Engineer: The target is the bacterial ribonuclease VapC: MSFVLDASVVVAWLLDDEDDPVARAVLERLASEAALVPQAWHVEVRSALLGAERRGRLQPAQADDCLGRARELPVQTDSSPDLDRAFALARARRLSVYDALYLELALRTGTPLATLDRALTGAARAESVGLVRGSTSPDSA

The starting binder is a nanobody: EVQLVESGGGLVQAGESLRLSCAASGSIAYALLVGWYRQPPGKQREGVAAIFFTGLTIYAESVKGRFAISKANAKNTVYLQMNSLRPEDTAVYYCKVARSNDEYWGQGTQVTVSS

Co-folded model of the target and the binder:
């Protein structure tokens, strides 16, 4: 089973000490599943790490370590985005085109989306795209 | 390819401790997950403990508070400290390393806990 992985979740794992239930649930799913990512994901993760270094949040060796960890994630990179659809989604849902790439991938593949970005979460709901959430403890019924 | 070799298994009395080691032939510093699984006699393999690249550790409910997983990246080694052992902990214990889109398993080490 697959899910689309937003860079915001990875950034939370690498840079924040927060114990976000969604971020934890996504990490646990990676133990048995591969994630789907747009090509831009690789750029966004690197951009976030370099930005953190430039702001003094990471030393260069720490940024290198974070990048090494990101490289080892079990991701499958999408090579065939529908860029016209992504543009239309970005316009309709008031997203950046970069965020819309995640939504386009989720819609095209029929897979849920894992994100900590509130705007992307709202757009996913509006488009009836499933969102990855924490494990449900009890079964209903 | 990463080769994994478990050691530290054996026969112990209930209530005693063992420390399992898993030596990797390659770097585990950036592995998504390193972990221990076990296969009790006549049962399916089950997860025991894992440590993710973020430092998050997870444990099976049956071992929480008794077992502790750790790793030494400089030695490419994963450990499982098993305290307060019970007969139901008897199993073949396997080391796992998940790295990129690959996963690697050791050959297993037998742990037998007598009452």
């Amino acid at each position: 089973m697959s899910f689309v992985l937003d860079a915001s979740v990875v950034v939370a794992w690498l840079l924040d000490d927060e114990d976000d239930p969604v971020a934890r649930a996504v990490l646990e799913r990676l133990a048995s599943e591969a994630a789907l990512v747009p090509q831009a994901w690789h750029v966004e993760v690197r951009s976030a790490l370099l930005g953190a270094e430039r702001r003094g949040r990471l030393q260069p060796a720490q940024a290198d370590d974070c990048l090494g960890r990101a490289r080892e994630l079990p991701v499958q990179t999408d090579s065939s985005p529908d860029l016209d659809r992504a543009f239309a989604l970005a316009r309709a849902r008031r997203l950046s085109v970069y965020d819309a790439l995640y939504l386009e991938l989720a819609l095209r593949t029929g897979t849920p989306l894992a994100t900590l970005d509130r705007a992307l979460t709202g757009a996913a709901r509006a488009e009836s795209v499933g969102l990855v959430r924490g494990s449900t403890s009890p079964d209903s019924a | 390819e990463v080769q994994l070799v478990e050691s530290g298994g054996g026969l112990v009395q209930a209530g005693e401790s063992l420390r399992l080691s898993c030596a990797a032939s390659g770097s585990i510093a950036y592995a998504l997950l390193v972990g221990w699984y076990r296969q009790p006699p006549g049962k399916q393999r089950e997860g025991v403990a894992a440590i993710f690249f973020t430092g998050l550790t997870i444990y099976a409910e049956s071992v929480k508070g008794r077992f502790a997983i750790s790793k030494a990246n400089a030695k490419n080694t994963v450990y499982l400290q098993m305290n307060s052992l019970r007969p139901e902990d008897t199993a073949v214990y396997y080391c796992k390393v998940a790295r990129s889109n690959d996963e690697y398993w050791g050959q297993g080490t037998q742990v037998t806990v007598s009452s």

Where do they meet?

Analyst: Mostly on the target's helices, where hydrophobic Trp13, Leu27, Leu30 and Ala31 lie among charged residues such as Glu28, Arg69 and Glu72, and on the loop holding Leu73 and Pro74. All three binder CDRs take part, numbered sequentially along the chain. Every structure and outcome here is predicted, not measured.

Engineer: What does the first mutation, isoleucine 58 to phenylalanine in CDR2, do?

Analyst: It ranks lower than the start. Ile58 only grazes the target's Glu28, and the variant has no reliable pose, so the contacts leave the loss unexplained.

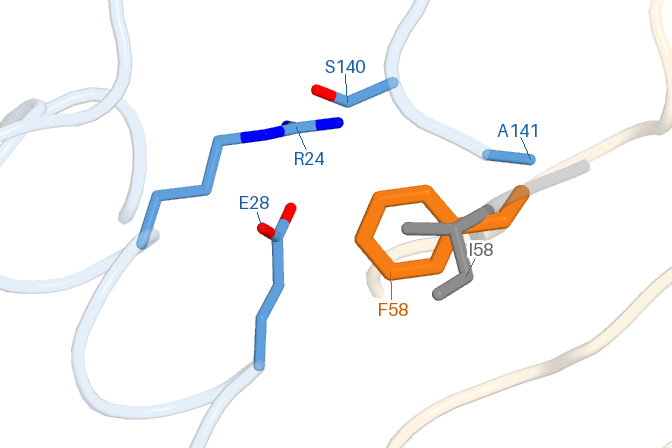
Isoleucine 58 to phenylalanine near target Arg24 and Glu28, with the old side chain gray, the new one orange and target residues blue. In every panel, a dashed line is a polar contact in that particular model; the discussion ignores those that don't recur across predictions.

Engineer: And phenylalanine 53 to threonine, in the same loop?

Analyst: A predicted loss, with no dependable pose. Phe53 rests against the target's Trp13, Arg69 and Leu73, a space threonine is probably too short to fill.

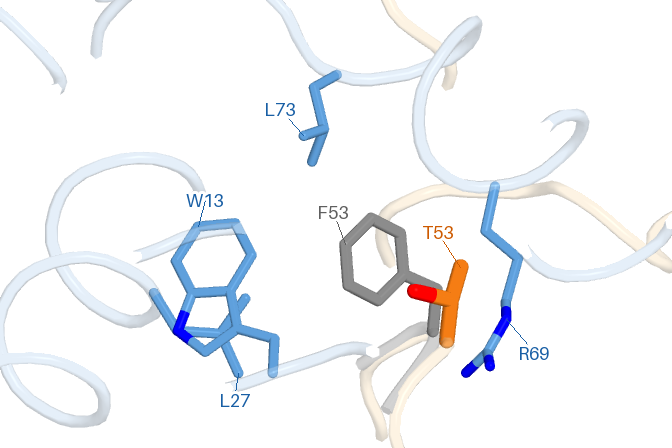
Phenylalanine 53 to threonine, with target Trp13, Leu27, Arg69 and Leu73.

Engineer: What about leucine 32 to phenylalanine in CDR1?

Analyst: That is predicted to bind far more tightly and becomes the current lead. Leu32 touches the target's Leu30 and Pro74; the ring also reaches Leu27 and Leu73, apparently filling a hydrophobic hollow more completely. The binder's Phe53 picks up Leu27 too, while its Tyr30 leaves Glu72.

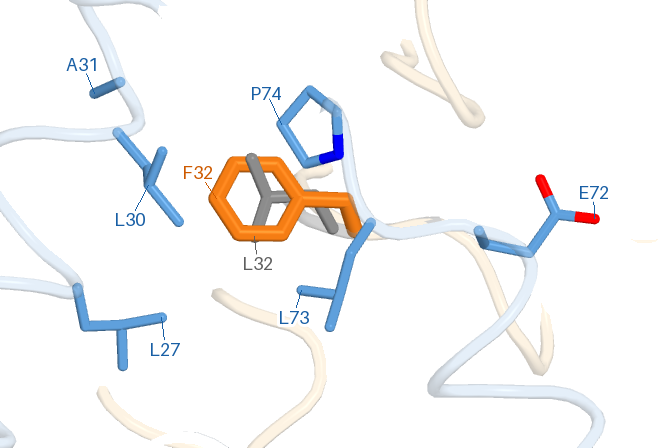
Leucine 32 to phenylalanine, with target Leu27, Leu30, Leu73 and Pro74.

Engineer: With Phe32 in place, how does isoleucine 58 to lysine fare?

Analyst: It ranks level with the current lead, which stays. Packing against the target's Glu28 becomes a salt bridge. At the interface's edge, water may offset what that pairing offers.

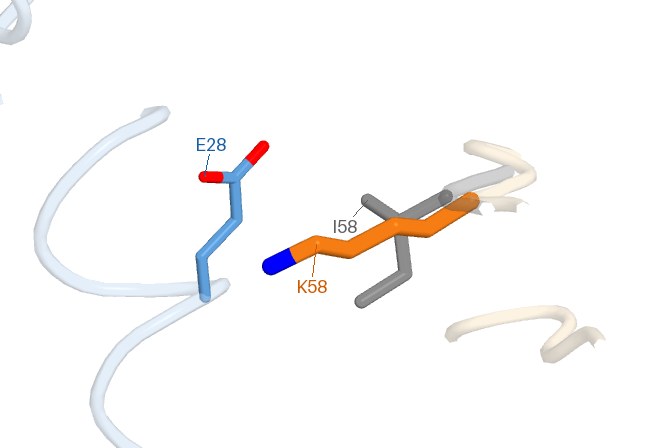
Isoleucine 58 to lysine, with target Glu28.

Engineer: Phenylalanine 53 to isoleucine?

Analyst: Inferior by the score. Isoleucine still touches the target's Arg69 but loses the backbone hydrogen bond to it, along with Trp13, Leu27 and Leu73. A new hydrogen bond from the binder's Lys96 to the target's Ala31 backbone does not compensate.

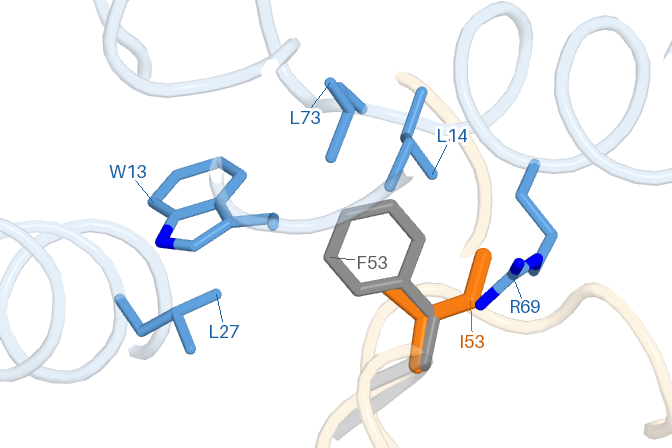
Phenylalanine 53 to isoleucine, with target Trp13, Leu27, Arg69 and Leu73.

Engineer: What happens with leucine 33 to aspartate in CDR1?

Analyst: A large predicted loss. Leu33 sits against the target's Ala31, and the variant cannot be placed with confidence. Burying a charge beside a methyl group, with nothing to pair with, is plausibly costly.

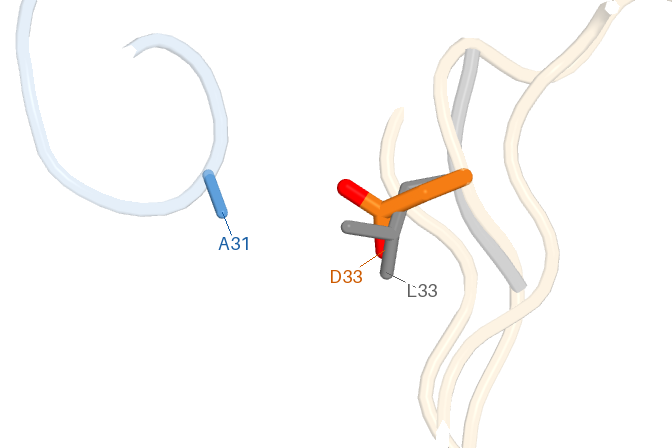
Leucine 33 to aspartate, laid onto the earlier design's pose, with target Ala31.

Engineer: And tyrosine 30 to histidine, also in CDR1?

Analyst: It is predicted to be harmless, but is not adopted. Histidine keeps the hydrogen bond to the target's Asp65 and still lies over Gly68 and Arg69. Only the packing against Asp65 goes, so a smaller ring seems sufficient.

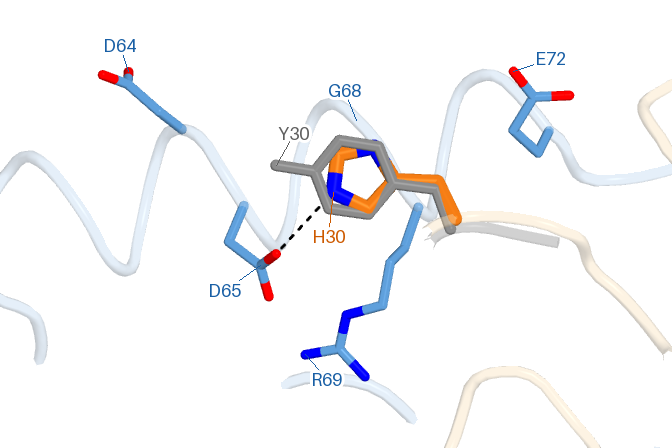
Tyrosine 30 to histidine, with target Asp65, Gly68 and Arg69.

Engineer: Phenylalanine 32 to proline?

Analyst: That ranks far lower. Proline touches the target's Glu72, Leu73 and Pro74 but no longer Leu27 or Leu30, and the binder's Phe53 and Asn101 lose packing too. It probably leaves the hollow partly empty and may distort the loop.

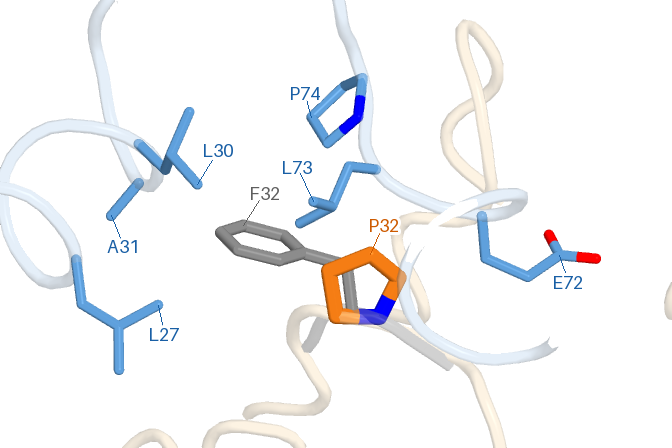
Phenylalanine 32 to proline, with target Leu27, Leu30, Glu72, Leu73 and Pro74.

Engineer: Back in CDR2, what of threonine 54 to tryptophan?

Analyst: The prediction is much weaker binding, with no trustworthy pose. Thr54 nestles against the target's Trp13 and Leu27, where there may be no room for an indole.

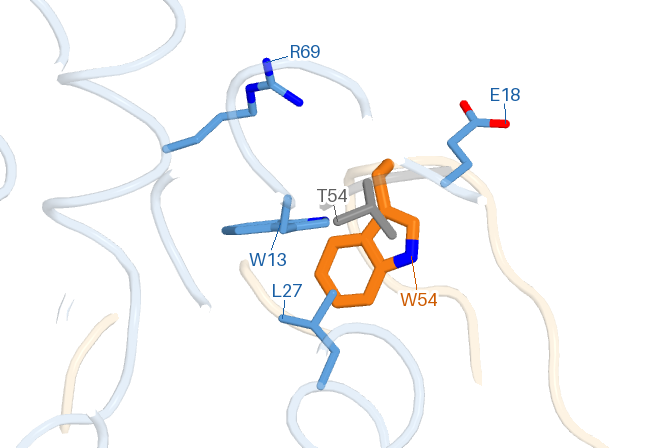
Threonine 54 to tryptophan, with target Trp13, Glu18 and Leu27.

Engineer: In CDR3, what does arginine 99 to lysine do?

Analyst: The ranking is essentially unchanged, so Arg99 stays. Lysine still leans on the target's Glu72 but lacks the salt bridge, suggesting that the bridge adds little.

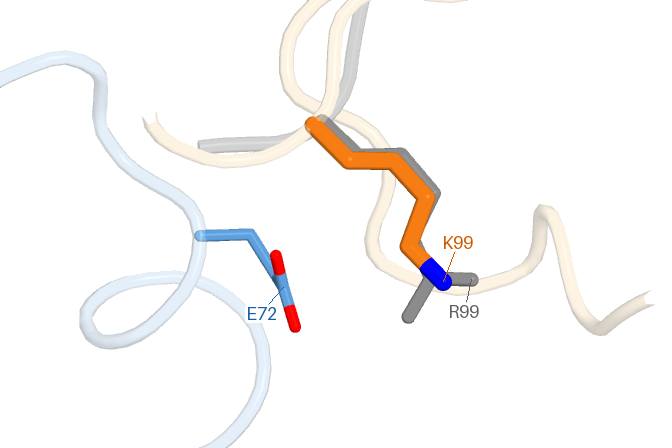
Arginine 99 to lysine, with target Glu72.

Engineer: How about phenylalanine 53 to methionine?

Analyst: It ties with the current lead, which stands. Methionine keeps the target's Trp13 and Arg69, backbone hydrogen bond included, and trades Leu27 and Leu73 for Leu14. A long, flexible chain can apparently substitute for the ring.

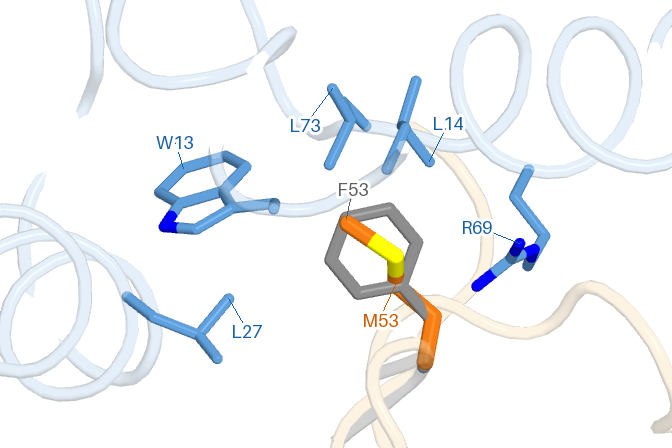
Phenylalanine 53 to methionine, with target Trp13, Leu14, Leu27, Arg69 and Leu73.

Engineer: And phenylalanine 53 to leucine?

Analyst: Predicted to be harmful. Like isoleucine, leucine retains only packing against the target's Arg69. Hydrophobicity alone seems insufficient: the side chains that do well here reach Trp13 and preserve the backbone hydrogen bond.

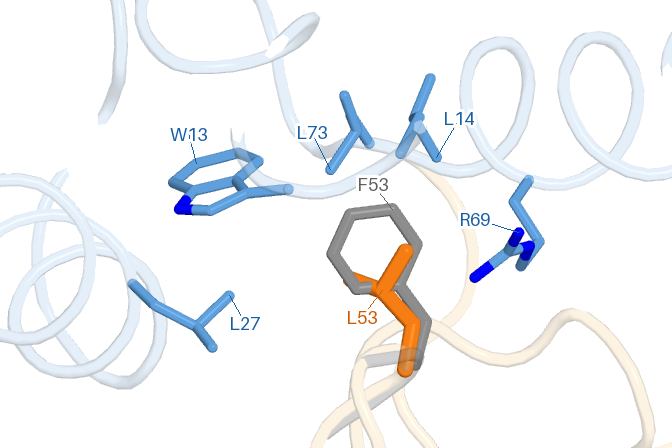
Phenylalanine 53 to leucine, with target Trp13, Leu27, Arg69 and Leu73.

Engineer: What comes of tyrosine 30 to phenylalanine?

Analyst: No clear predicted change, so Tyr30 remains. The hydrogen bond to the target's Asp65 disappears with the hydroxyl, while the ring still covers Asp65, Gly68 and Arg69. Taken with histidine, this suggests that a flat ring is enough.

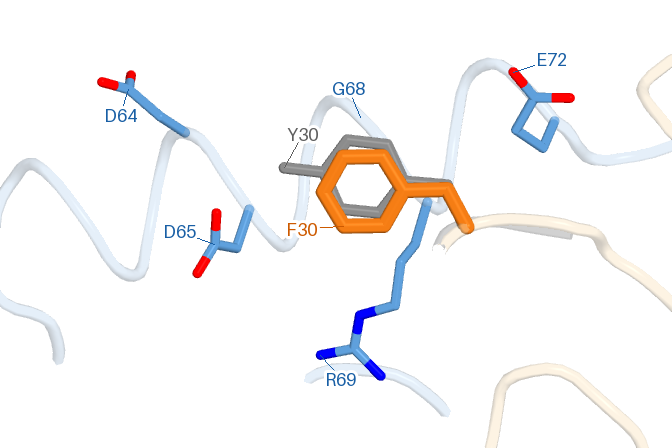
Tyrosine 30 to phenylalanine, with target Asp65, Gly68 and Arg69.

Engineer: Phenylalanine 32 to methionine?

Analyst: Far inferior by the score. Methionine touches only the target's Leu30 and Pro74, as the original leucine does, and the binder's Tyr30 returns to Glu72. Spanning the hollow to Leu27 and Leu73 seems to take a broad ring.

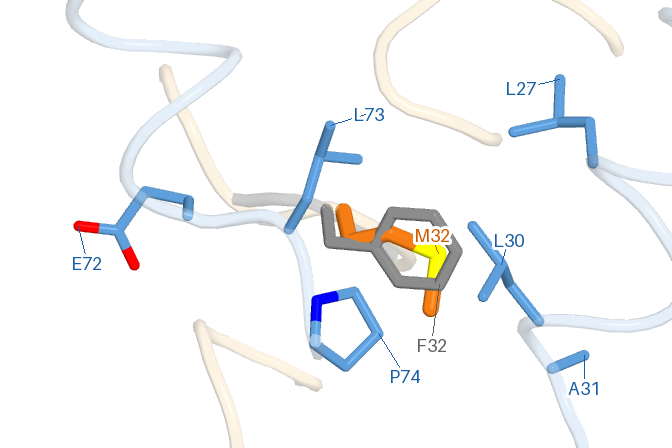
Phenylalanine 32 to methionine, with target Leu27, Leu30, Leu73 and Pro74.

Engineer: What does alanine 98 to lysine in CDR3 do?

Analyst: It ranks higher and becomes the current lead. Ala98 has no lasting contact, whereas lysine runs past the target's Pro74 and hydrogen bonds to the backbone of Leu30, Ala31 and Glu33. A helix ends there, and its exposed carbonyls likely suit a positive charge. The binder's Ser100 gives up a backbone hydrogen bond to Glu72.

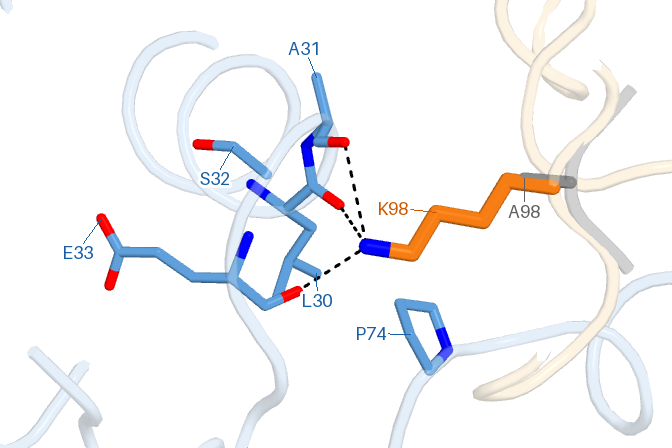
Alanine 98 to lysine, with target Leu30, Ala31, Glu33 and Pro74.

Engineer: And phenylalanine 32 to methionine with Lys98 present?

Analyst: It is predicted to bind more weakly than the current lead. Contact with the target's Leu27 and Leu73 again disappears, and the lysine does not appear to make the ring dispensable.

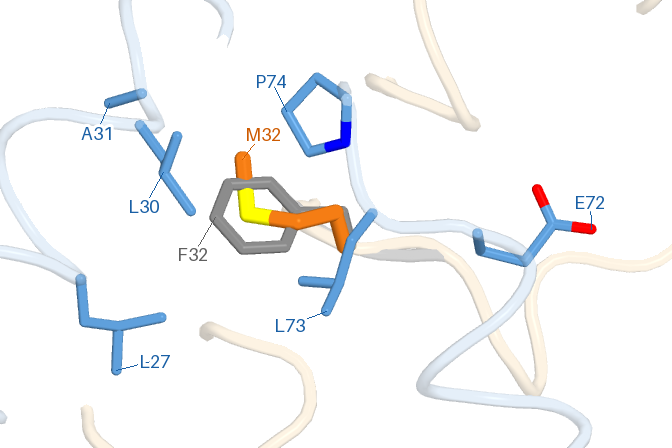
Phenylalanine 32 to methionine in the Lys98 design, with target Leu27, Leu30, Leu73 and Pro74.

Engineer: What about asparagine 101 to leucine in CDR3?

Analyst: A predicted gain, making this the current lead. Asn101 touches the target's Pro74 and hydrogen bonds to the Val75 backbone. Leucine gives up that bond but lies along Pro74, Val75 and Gln76, and the wider nonpolar contact probably outweighs it.

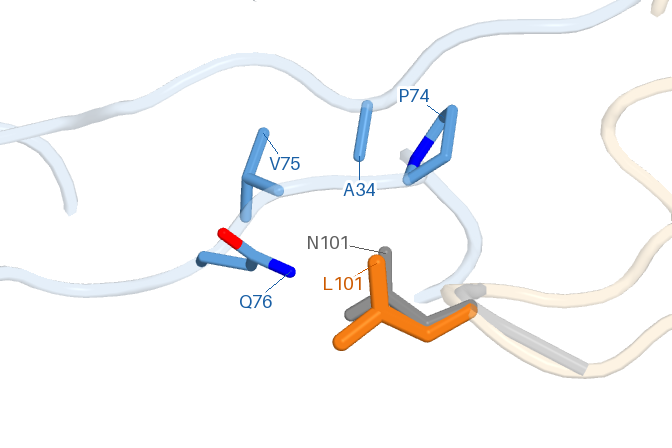
Asparagine 101 to leucine, with target Pro74, Val75 and Gln76.

Engineer: Threonine 54 to leucine?

Analyst: That ranks lower. In the current lead, Thr54 touches the target's Trp13 and Glu18, hydrogen bonding to the latter. Leucine keeps only Trp13; the binder's Phe53 also loses the target's Leu14, though Ile58 gains Glu28. With the tryptophan result, this points to a spot suited to something small and polar.

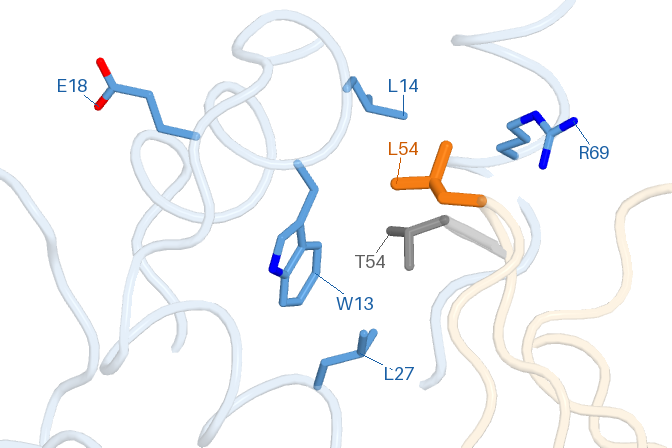
Threonine 54 to leucine, with target Trp13, Leu14 and Glu18.

Engineer: Which design comes out best overall?

Analyst: The one carrying leucine 32 to phenylalanine, alanine 98 to lysine and asparagine 101 to leucine. It ranks far higher than the start, with a confidently modelled interface.

Its sequence is: EVQLVESGGGLVQAGESLRLSCAASGSIAYAFLVGWYRQPPGKQREGVAAIFFTGLTIYAESVKGRFAISKANAKNTVYLQMNSLRPEDTAVYYCKVKRSLDEYWGQGTQVTVSS

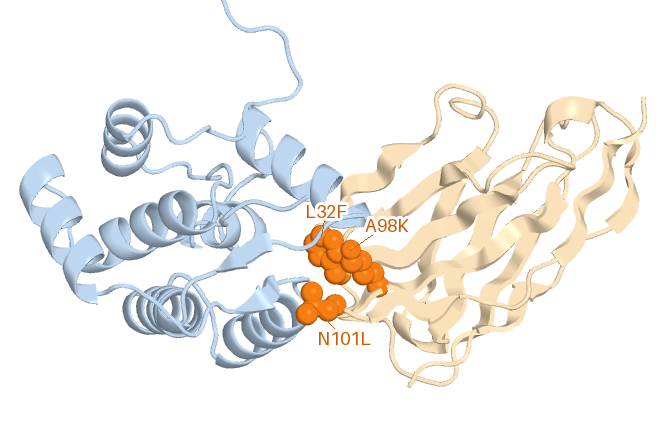
The final complex, with the target pale blue, the binder pale orange and side chains that differ from the start as orange spheres.

Engineer: So what does this target want from a binder?

Analyst: The predictions favor a hydrophobic center: phenylalanine at binder position 32, spanning the target's Leu27, Leu30, Leu73 and Pro74, and phenylalanine or methionine at 53, reaching Trp13 and Arg69. Around it, they favor leucine at 33 against Ala31, threonine at 54 beside Trp13 and Glu18, lysine at 98 for the helix-end backbone, and leucine at 101 along Pro74 to Gln76.

The edges look more forgiving: position 30 accepts each ring tried, and salt bridges from 58 or 99 make little predicted difference. The predictions argue against leucine, methionine or proline at 32, shorter branched side chains at 53, aspartate at 33, bulky hydrophobic residues at 54 and phenylalanine at 58.